Researcher: This site on a bacterial Rieske (2Fe-2S) protein sets small nonpolar side chains and exposed backbone beside histidines and arginines. A binder has to cover the greasy part while giving the polar groups partners to replace water.

The target: MSEFVAVAQADSVAEGEGRTVEVRGRRFALWRVEGAFHAIDDACPHRGGPLGAGVLQDGRVHCPLHGWAFDPRTGACLSNPERPVACYPTKVEDGVVWIDLQSSQNV

The starting nanobody: QWQLVESGGGLVQAGGSLRLSCTASGFTVSNATMGWYRQTAGNEREWVAFIYPNGILKYADSVKGRFTISRDNAKNTVYLQMNSLKPEDTAVYYCAAATPSSGELSWGQGTPVTVSS

This is the structural model for those sequences.
């Protein structure tokens, strides 16, 4: 069952940028990659670094604290495959980015 | 042993400015991702700004255009210049440091900032 919630204006996030967004007390890293938005849990499972403050290199988000690398499309952790983060479906409607809080998944 | 000491907090009126300092010992700040977090009562810490070893800067949306993170390598110190302060900036501000080679995360003890209206 889907539960889309609005989290950002699409034009507030430039290509290749990410940000931390908070909705209903939960924090997400929202990244714009190749024109599409991707949402994963903000807290890196290593030491809790905010993935929304990370750096995108070669299609991967690197945590600011220790550089653990995550695929924003799937939540997979390339630095430690046993420690992924959840990822969430997104959509853009009327210039607004939405995240589906009920359809989280790890890959 | 890594240590971080914050200073520069205090009471300031809305619209005012403060500069926070974070002096590190036990490592070189230019070799670490350095950051500022803040925490209000009853809430978890939220990140405010980061400076990467290569000089990349990141800011939370709530502070963009008002706060500036910088570092002075000669003093082994990171700064947070806070301009156009608002009451919602009231928090305890913490310096944090990590390096890619370490599993250790270092925190300072925090410096309180109060912005009155």
């Amino acid at each position: 069952m889907s539960e889309f919630v609005a989290v950002a204006q699409a034009d507030s996030v430039a290509e290749g940028e990410g940000r931390t967004v908070e909705v209903r007390g939960r924090r997400f890293a929202l990244w714009r990659v190749e024109g599409a938005f991707h949402a994963i849990d903000d807290a890196c499972p290593h030491r809790g670094g905010p993935l929304g403050a990370g750096v995108l290199q070669d299609g991967r988000v690197h945590c600011p604290l220790h550089g653990w690398a995550f695929d924003p499309r799937t939540g997979a952790c390339l630095s430690n495959p046993e420690r992924p983060v959840a990822c969430y479906p997104t959509k853009v409607e009327d210039g607004v980015v939405w995240i589906d809080l009920q359809s989280s998944q790890n890959v | 042993q890594w240590q971080l000491v914050e200073s520069g907090g205090g009471l300031v009126q809305a619209g005012g400015s403060l500069r926070l300092s974070c002096t590190a010992s036990g490592f070189t700040v230019s070799n670490a991702t350095m950051g500022w977090y803040r925490q209000t009562a009853g809430n978890e810490r939220e990140w405010v700004a980061f400076i990467y070893p290569n000089g990349i800067l990141k800011y939370a949306d709530s502070v963009k255009g008002r706060f500036t993170i910088s570092r002075d390598n000669a003093k082994n110190t990171v700064y947070l210049q806070m301009n156009s302060l608002k009451p919602e900036d009231t928090a305890v501000y913490y310096c944090a440091a990590a390096t890619p080679s370490s599993g250790e995360l270092s925190w300072g003890q925090g410096t309180p900032v109060t912005v009155s209206s």

How do they meet?

Modeller: All structures and outcomes here are computed predictions, not measurements. With each chain numbered sequentially, the binder's Thr33 in CDR1 and Phe50 and Tyr52 in CDR2 surround target Pro64. Framework Trp47 lies against target Thr20, Pro50 and Ala53, while CDR3 reaches target Arg47 and Leu65.

Researcher: What do F50Y, A98D and S102L do?

Modeller: They are predicted to be very damaging, leaving no reliable pose. Phe50 covers target Pro50, Ala53 and Pro64, and Ala98 touches target Leu65, while Ser102 has no steady partner. Burying a hydroxyl and a charge against nonpolar surface may be costly.

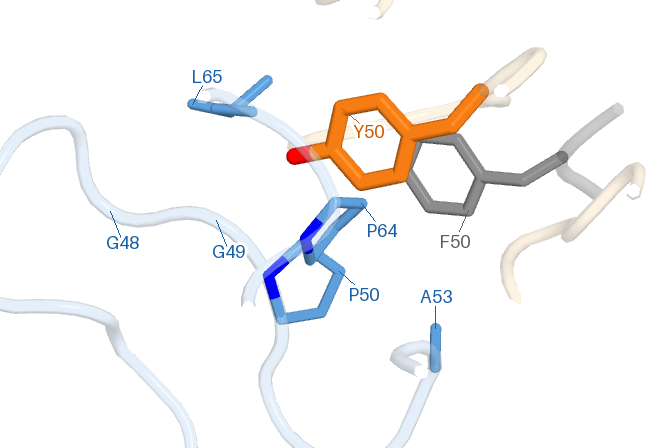
F50Y, old side chain gray and new orange, with target Pro50, Ala53 and Pro64 in blue. In every panel, a dashed line is a polar contact in that particular model; the discussion ignores those that don't recur across predictions.

Researcher: And Y52W with G103P?

Modeller: That candidate is far less likely to bind, by the model, and its placement is uncertain. Tyr52 hydrogen-bonds to the backbone of target Ala53, and Gly103's backbone bonds to target Arg47. Tryptophan adds bulk and proline restricts the loop, so either could interfere.

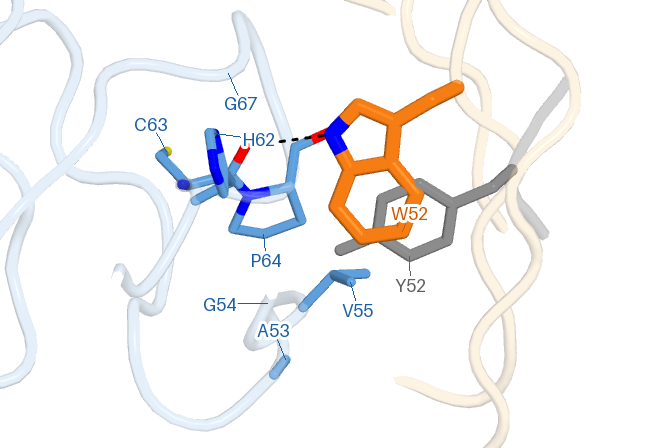
Y52W beside target Ala53, Val55 and Pro64.

Researcher: What about T33Y, Y52T and S102E?

Modeller: Heavy damage is predicted, with no dependable pose. Thr33 both touches target Pro64 and hydrogen-bonds to its backbone, while Tyr52 rests on target Val55 and Pro64. Exchanging the small and large side chains probably spoils that fit.

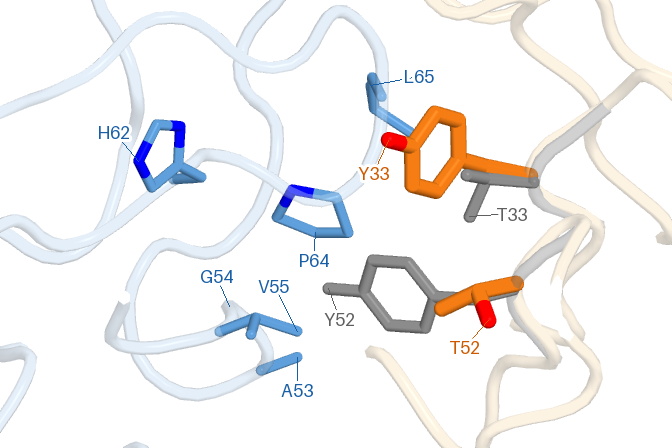
Y52T and T33Y overlaid on the earlier pose, near target Val55 and Pro64.

Researcher: How do F50L and G103Q fare?

Modeller: The pair is predicted to be advantageous and becomes the current lead. Gln103 keeps the backbone bond to target Arg47 and adds packing and a hydrogen bond with target His46. The smaller Leu50 retains only target Pro64, and the binder's Arg45, Trp47 and Ile56 each lose a contact. Glutamine's gains may outweigh those losses, though neither edit is isolated.

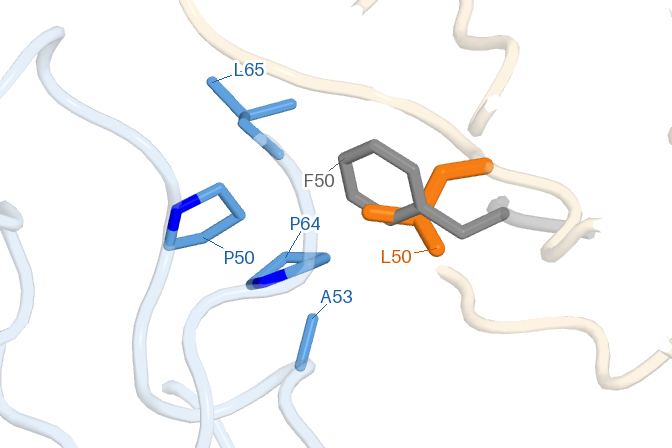
F50L facing target Pro50, Ala53 and Pro64.

Researcher: From there, T33L, L50W and E104Y?

Modeller: Binding becomes much less likely, by the model, and no clear pose emerges. Leucine lacks the hydroxyl Thr33 offers target Pro64, tyrosine cannot keep Glu104's salt bridge to target Arg47, and tryptophan may crowd Leu50's space.

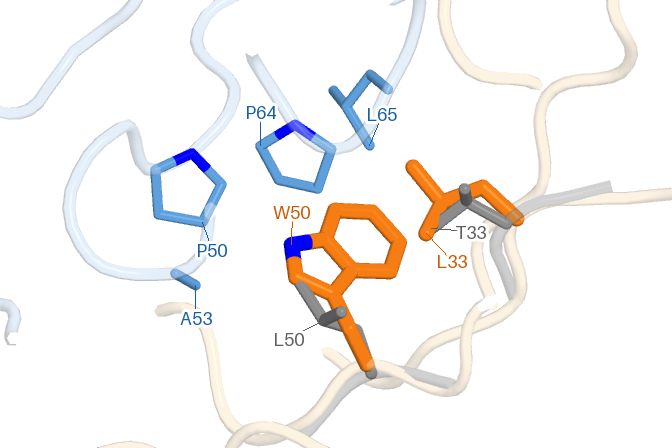
L50W and T33L overlaid on the earlier pose, near target Pro50 and Pro64.

Researcher: What of T33P, Q103P and L105P?

Modeller: These are predicted to be severely damaging. The original residues touch target Pro64, His46 and Leu65, respectively, whereas the prolines cannot be placed reliably. Lost hydrogen bonding and a constrained backbone are both plausible causes.

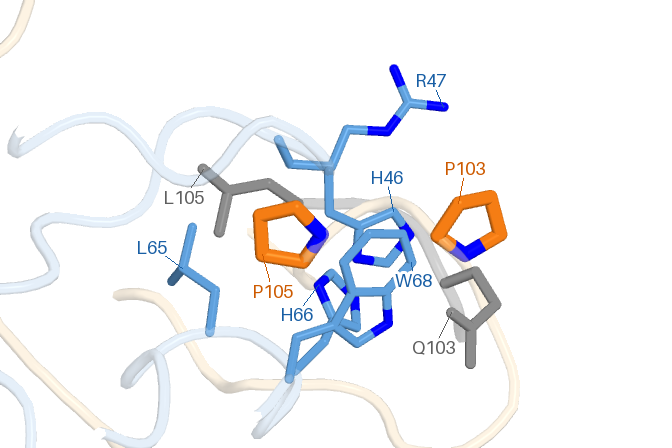
Q103P and L105P with target His46, Arg47 and Leu65.

Researcher: And S102E with L105P?

Modeller: This candidate is less likely to bind, by the model. Glu102 rests against target His66, where Ser102 makes a backbone hydrogen bond, and Pro105 gives up leucine's contact with target Leu65. Gln103 also loses target His46, which suggests that CDR3 shifts.

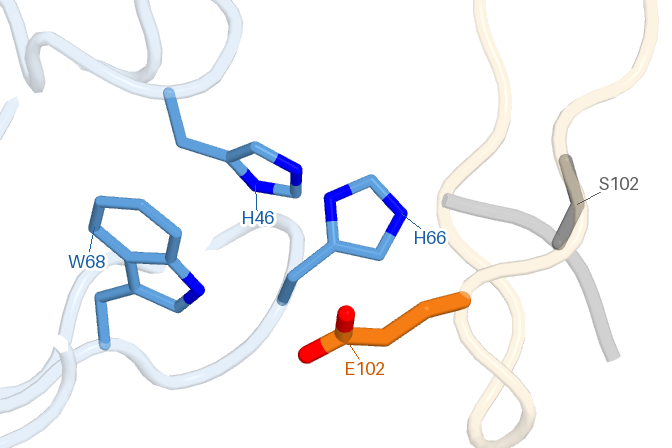
S102E near target His46, His66 and Trp68.

Researcher: What happens with L50F and E104D?

Modeller: They are predicted to be highly advantageous, and both enter the current lead. Phe50 spreads beyond target Pro64 to Pro50, Ala53 and Leu65, and the binder's Arg45, Trp47 and Ile56 recover their contacts. The shorter Asp104 keeps the salt bridge to target Arg47 but drops a backbone bond to target His66. A flat ring seems to fill this nonpolar patch better than leucine, although aspartate may contribute too.

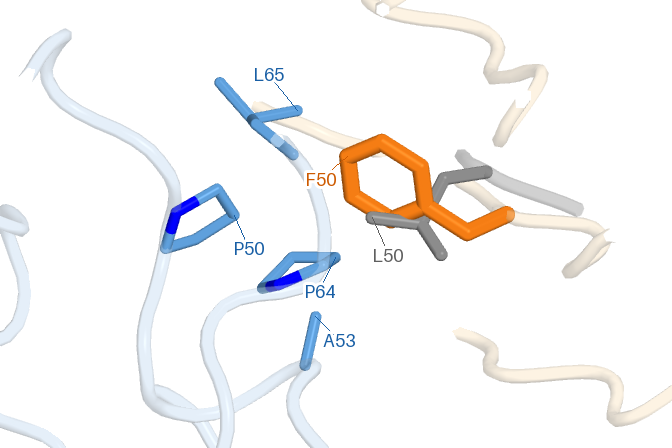
L50F against target Pro50, Ala53, Pro64 and Leu65.

Researcher: How about Y52F, T99S and Q103P?

Modeller: The model makes binding far less likely and settles on no pose. Phenylalanine lacks the hydroxyl Tyr52 offers target Ala53, and proline removes Gln103's side-chain hydrogen bond, now made to target Arg47. Thr99 bonds to target His66 through its backbone, which serine could in principle preserve.

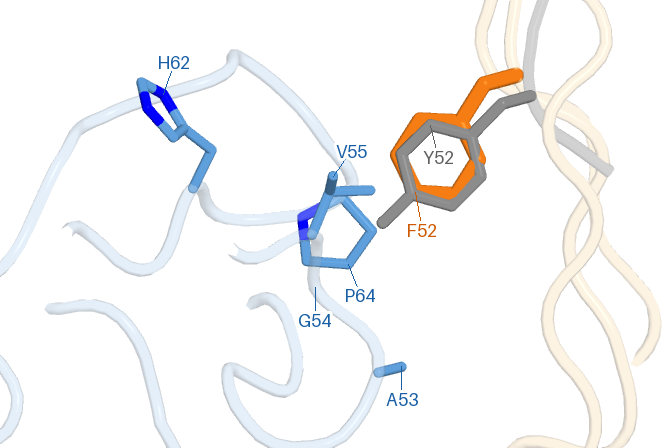
Y52F beside target Ala53, Val55 and Pro64.

Researcher: What do S102E, Q103G and L105P give?

Modeller: A candidate more likely to bind, by the model, which becomes the current lead. Glu102 lies against target His46, hydrogen-bonds to it, and takes over the backbone bond to target Arg47 from binder position 103. Gly103 now bonds to target His66 in place of Ser102, and Pro105 keeps the contact with target Leu65. S102E and L105P are damaging alongside Leu50, Gln103 and Glu104, so context matters; perhaps glycine's flexibility lets the loop accommodate them.

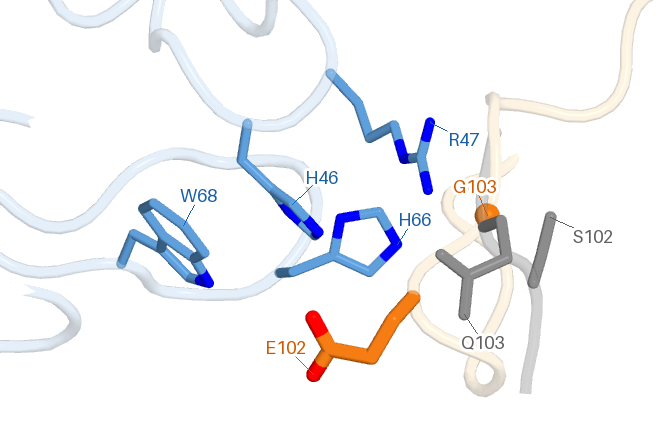
S102E and Q103G, with the old binder overlaid on the new pose, near target His46, Arg47 and His66.

Researcher: And T33Y with Y52F?

Modeller: Major damage is predicted, without a trustworthy pose. Both original hydroxyls bond to target backbone, at Pro64 and Ala53. One edit moves a hydroxyl onto a bulky ring and the other deletes one, probably sacrificing both bonds.

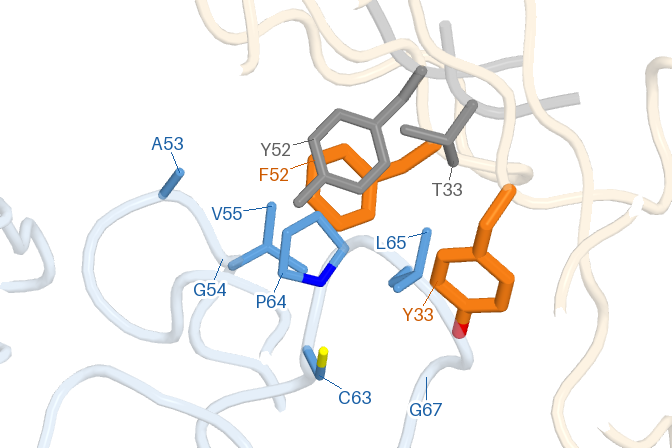
Y52F and T33Y with target Ala53, Val55 and Pro64.

Researcher: What about Y52W, D104E and P105E?

Modeller: That combination is much less likely to bind, by the model. Trp52 keeps the bond to target Ala53 and touches more surface. However, Glu104 only grazes target Arg47, while Glu105 takes over that salt bridge and leaves target Leu65. Hydrogen bonds from Thr99 to target His66 and Glu102 to target His46 disappear, so a disturbed CDR3 may be responsible.

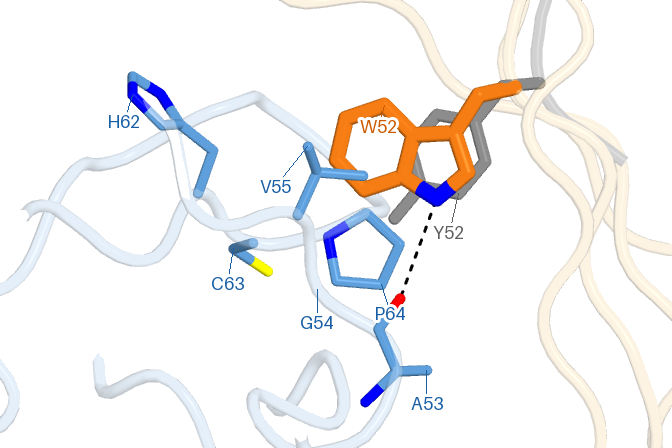
Y52W among target Ala53, Val55, His62 and Pro64.

Researcher: How do T33Y, E102Y and G103Q compare?

Modeller: They are predicted to be very damaging, and the new contacts are unclear. Tyrosines may be too large for Thr33's place at target Pro64 and Glu102's at target His46. Glutamine, present in earlier leads, might hinder the turn that brings Gly103 to target His66.

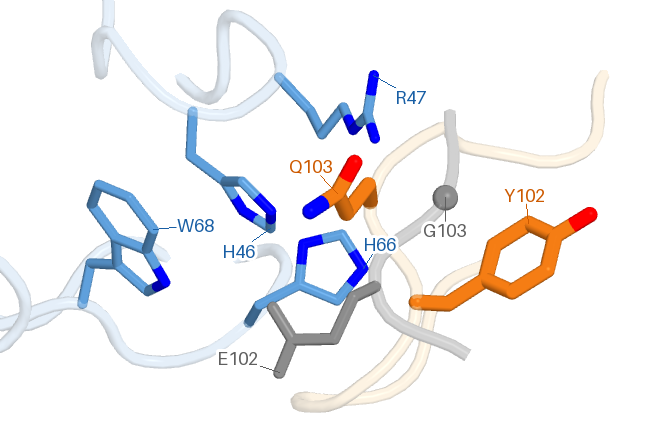
E102Y and G103Q overlaid on the earlier pose, near target His46, Arg47 and His66.

Researcher: What follows from F50K and E102D?

Modeller: By the model, binding is far less likely, with no reliable arrangement. Lysine brings a charge to the nonpolar patch that Phe50 covers, and aspartate may be too short to reach target His46 as Glu102 does.

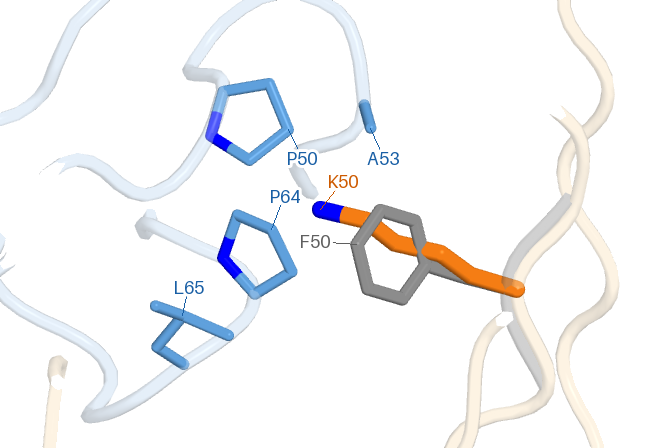
F50K overlaid on the earlier pose, facing target Pro50, Ala53 and Pro64.

Researcher: And A98F with E102F?

Modeller: The prediction is severe damage, and the pose is unresolved. A ring may not fit where Ala98 meets target Leu65, and Phe102's side chain cannot reproduce glutamate's hydrogen bond to target His46.

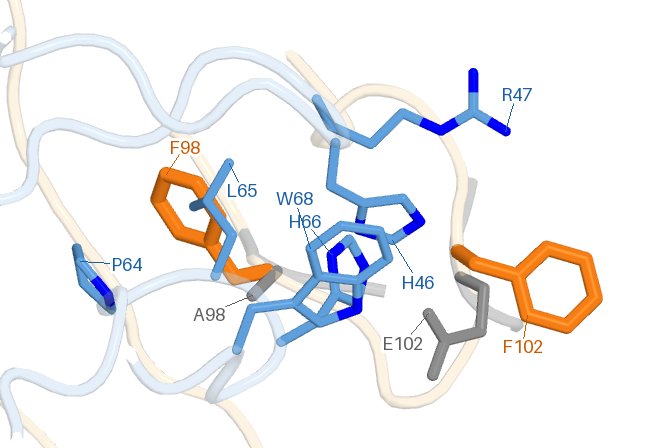
E102F and A98F overlaid on the earlier pose, near target His46 and Leu65.

Researcher: What of K58T and E102S?

Modeller: The model rates this candidate much less likely to bind and cannot place it with confidence. Lys58 in CDR2 hydrogen-bonds to the backbone of target Gly54, and Glu102 reaches target His46. Both replacements are polar but probably too short.

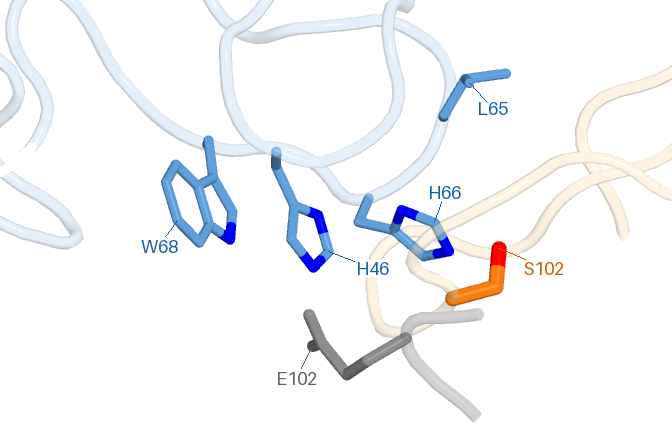
E102S overlaid on the earlier pose, near target His46 and His66.

Researcher: How about T99L, G103S and P105G?

Modeller: They are predicted to be highly damaging. Leu99 keeps the backbone bond to target His66, but Ser103 loses its own, and Gly105 leaves target Leu65. Glu102 also loses target His46, and Asp104 its salt bridge. Changing where the loop is flexible and where it is rigid may displace these neighbours.

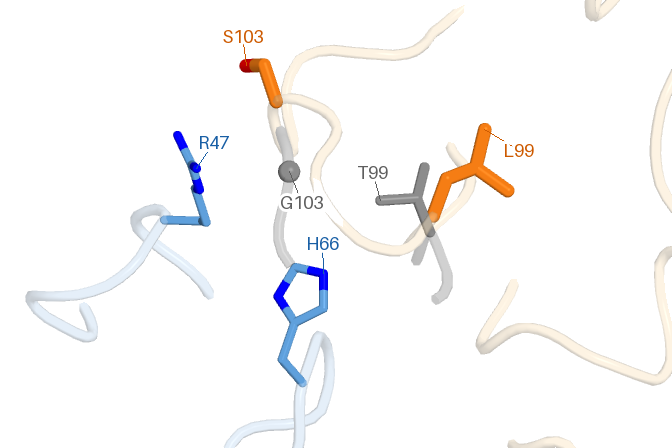
T99L and G103S beside target Arg47 and His66.

Researcher: Which candidate ranks highest overall?

Modeller: The one differing from the start by S102E, E104D and L105P. It is far more likely to bind, by the model, and its interface is confidently predicted.

Its sequence: QWQLVESGGGLVQAGGSLRLSCTASGFTVSNATMGWYRQTAGNEREWVAFIYPNGILKYADSVKGRFTISRDNAKNTVYLQMNSLKPEDTAVYYCAAATPSEGDPSWGQGTPVTVSS

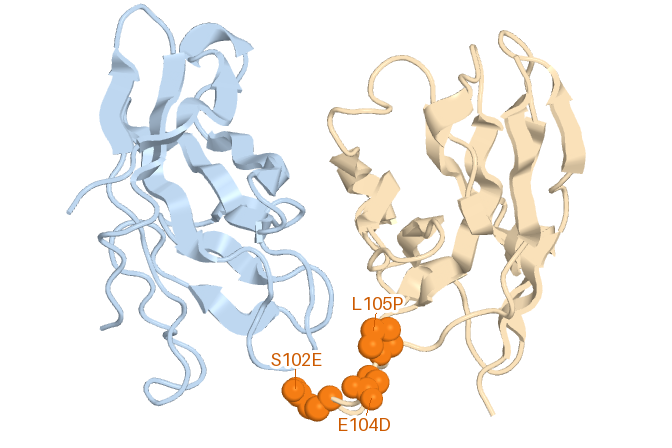
The whole complex, target pale blue and binder pale orange, with side chains differing from the start as orange spheres.

Researcher: So what does this target want from a binder?

Modeller: The predictions favor Trp47 and Phe50 over the target's nonpolar patch, with Thr33, Tyr52 and Lys58 hydrogen-bonding to target backbone. In CDR3 they favor Glu102 at target His46, Asp104 at target Arg47, and compact Ala98 and Pro105 at target Leu65, with flexible Gly103 accompanying that glutamate and proline.

They disfavor candidates that put charge on the nonpolar patch, enlarge binder residues 33 or 98, replace Tyr52, or put proline at binder position 103. Because the edits come in groups, each single-position preference remains an inference.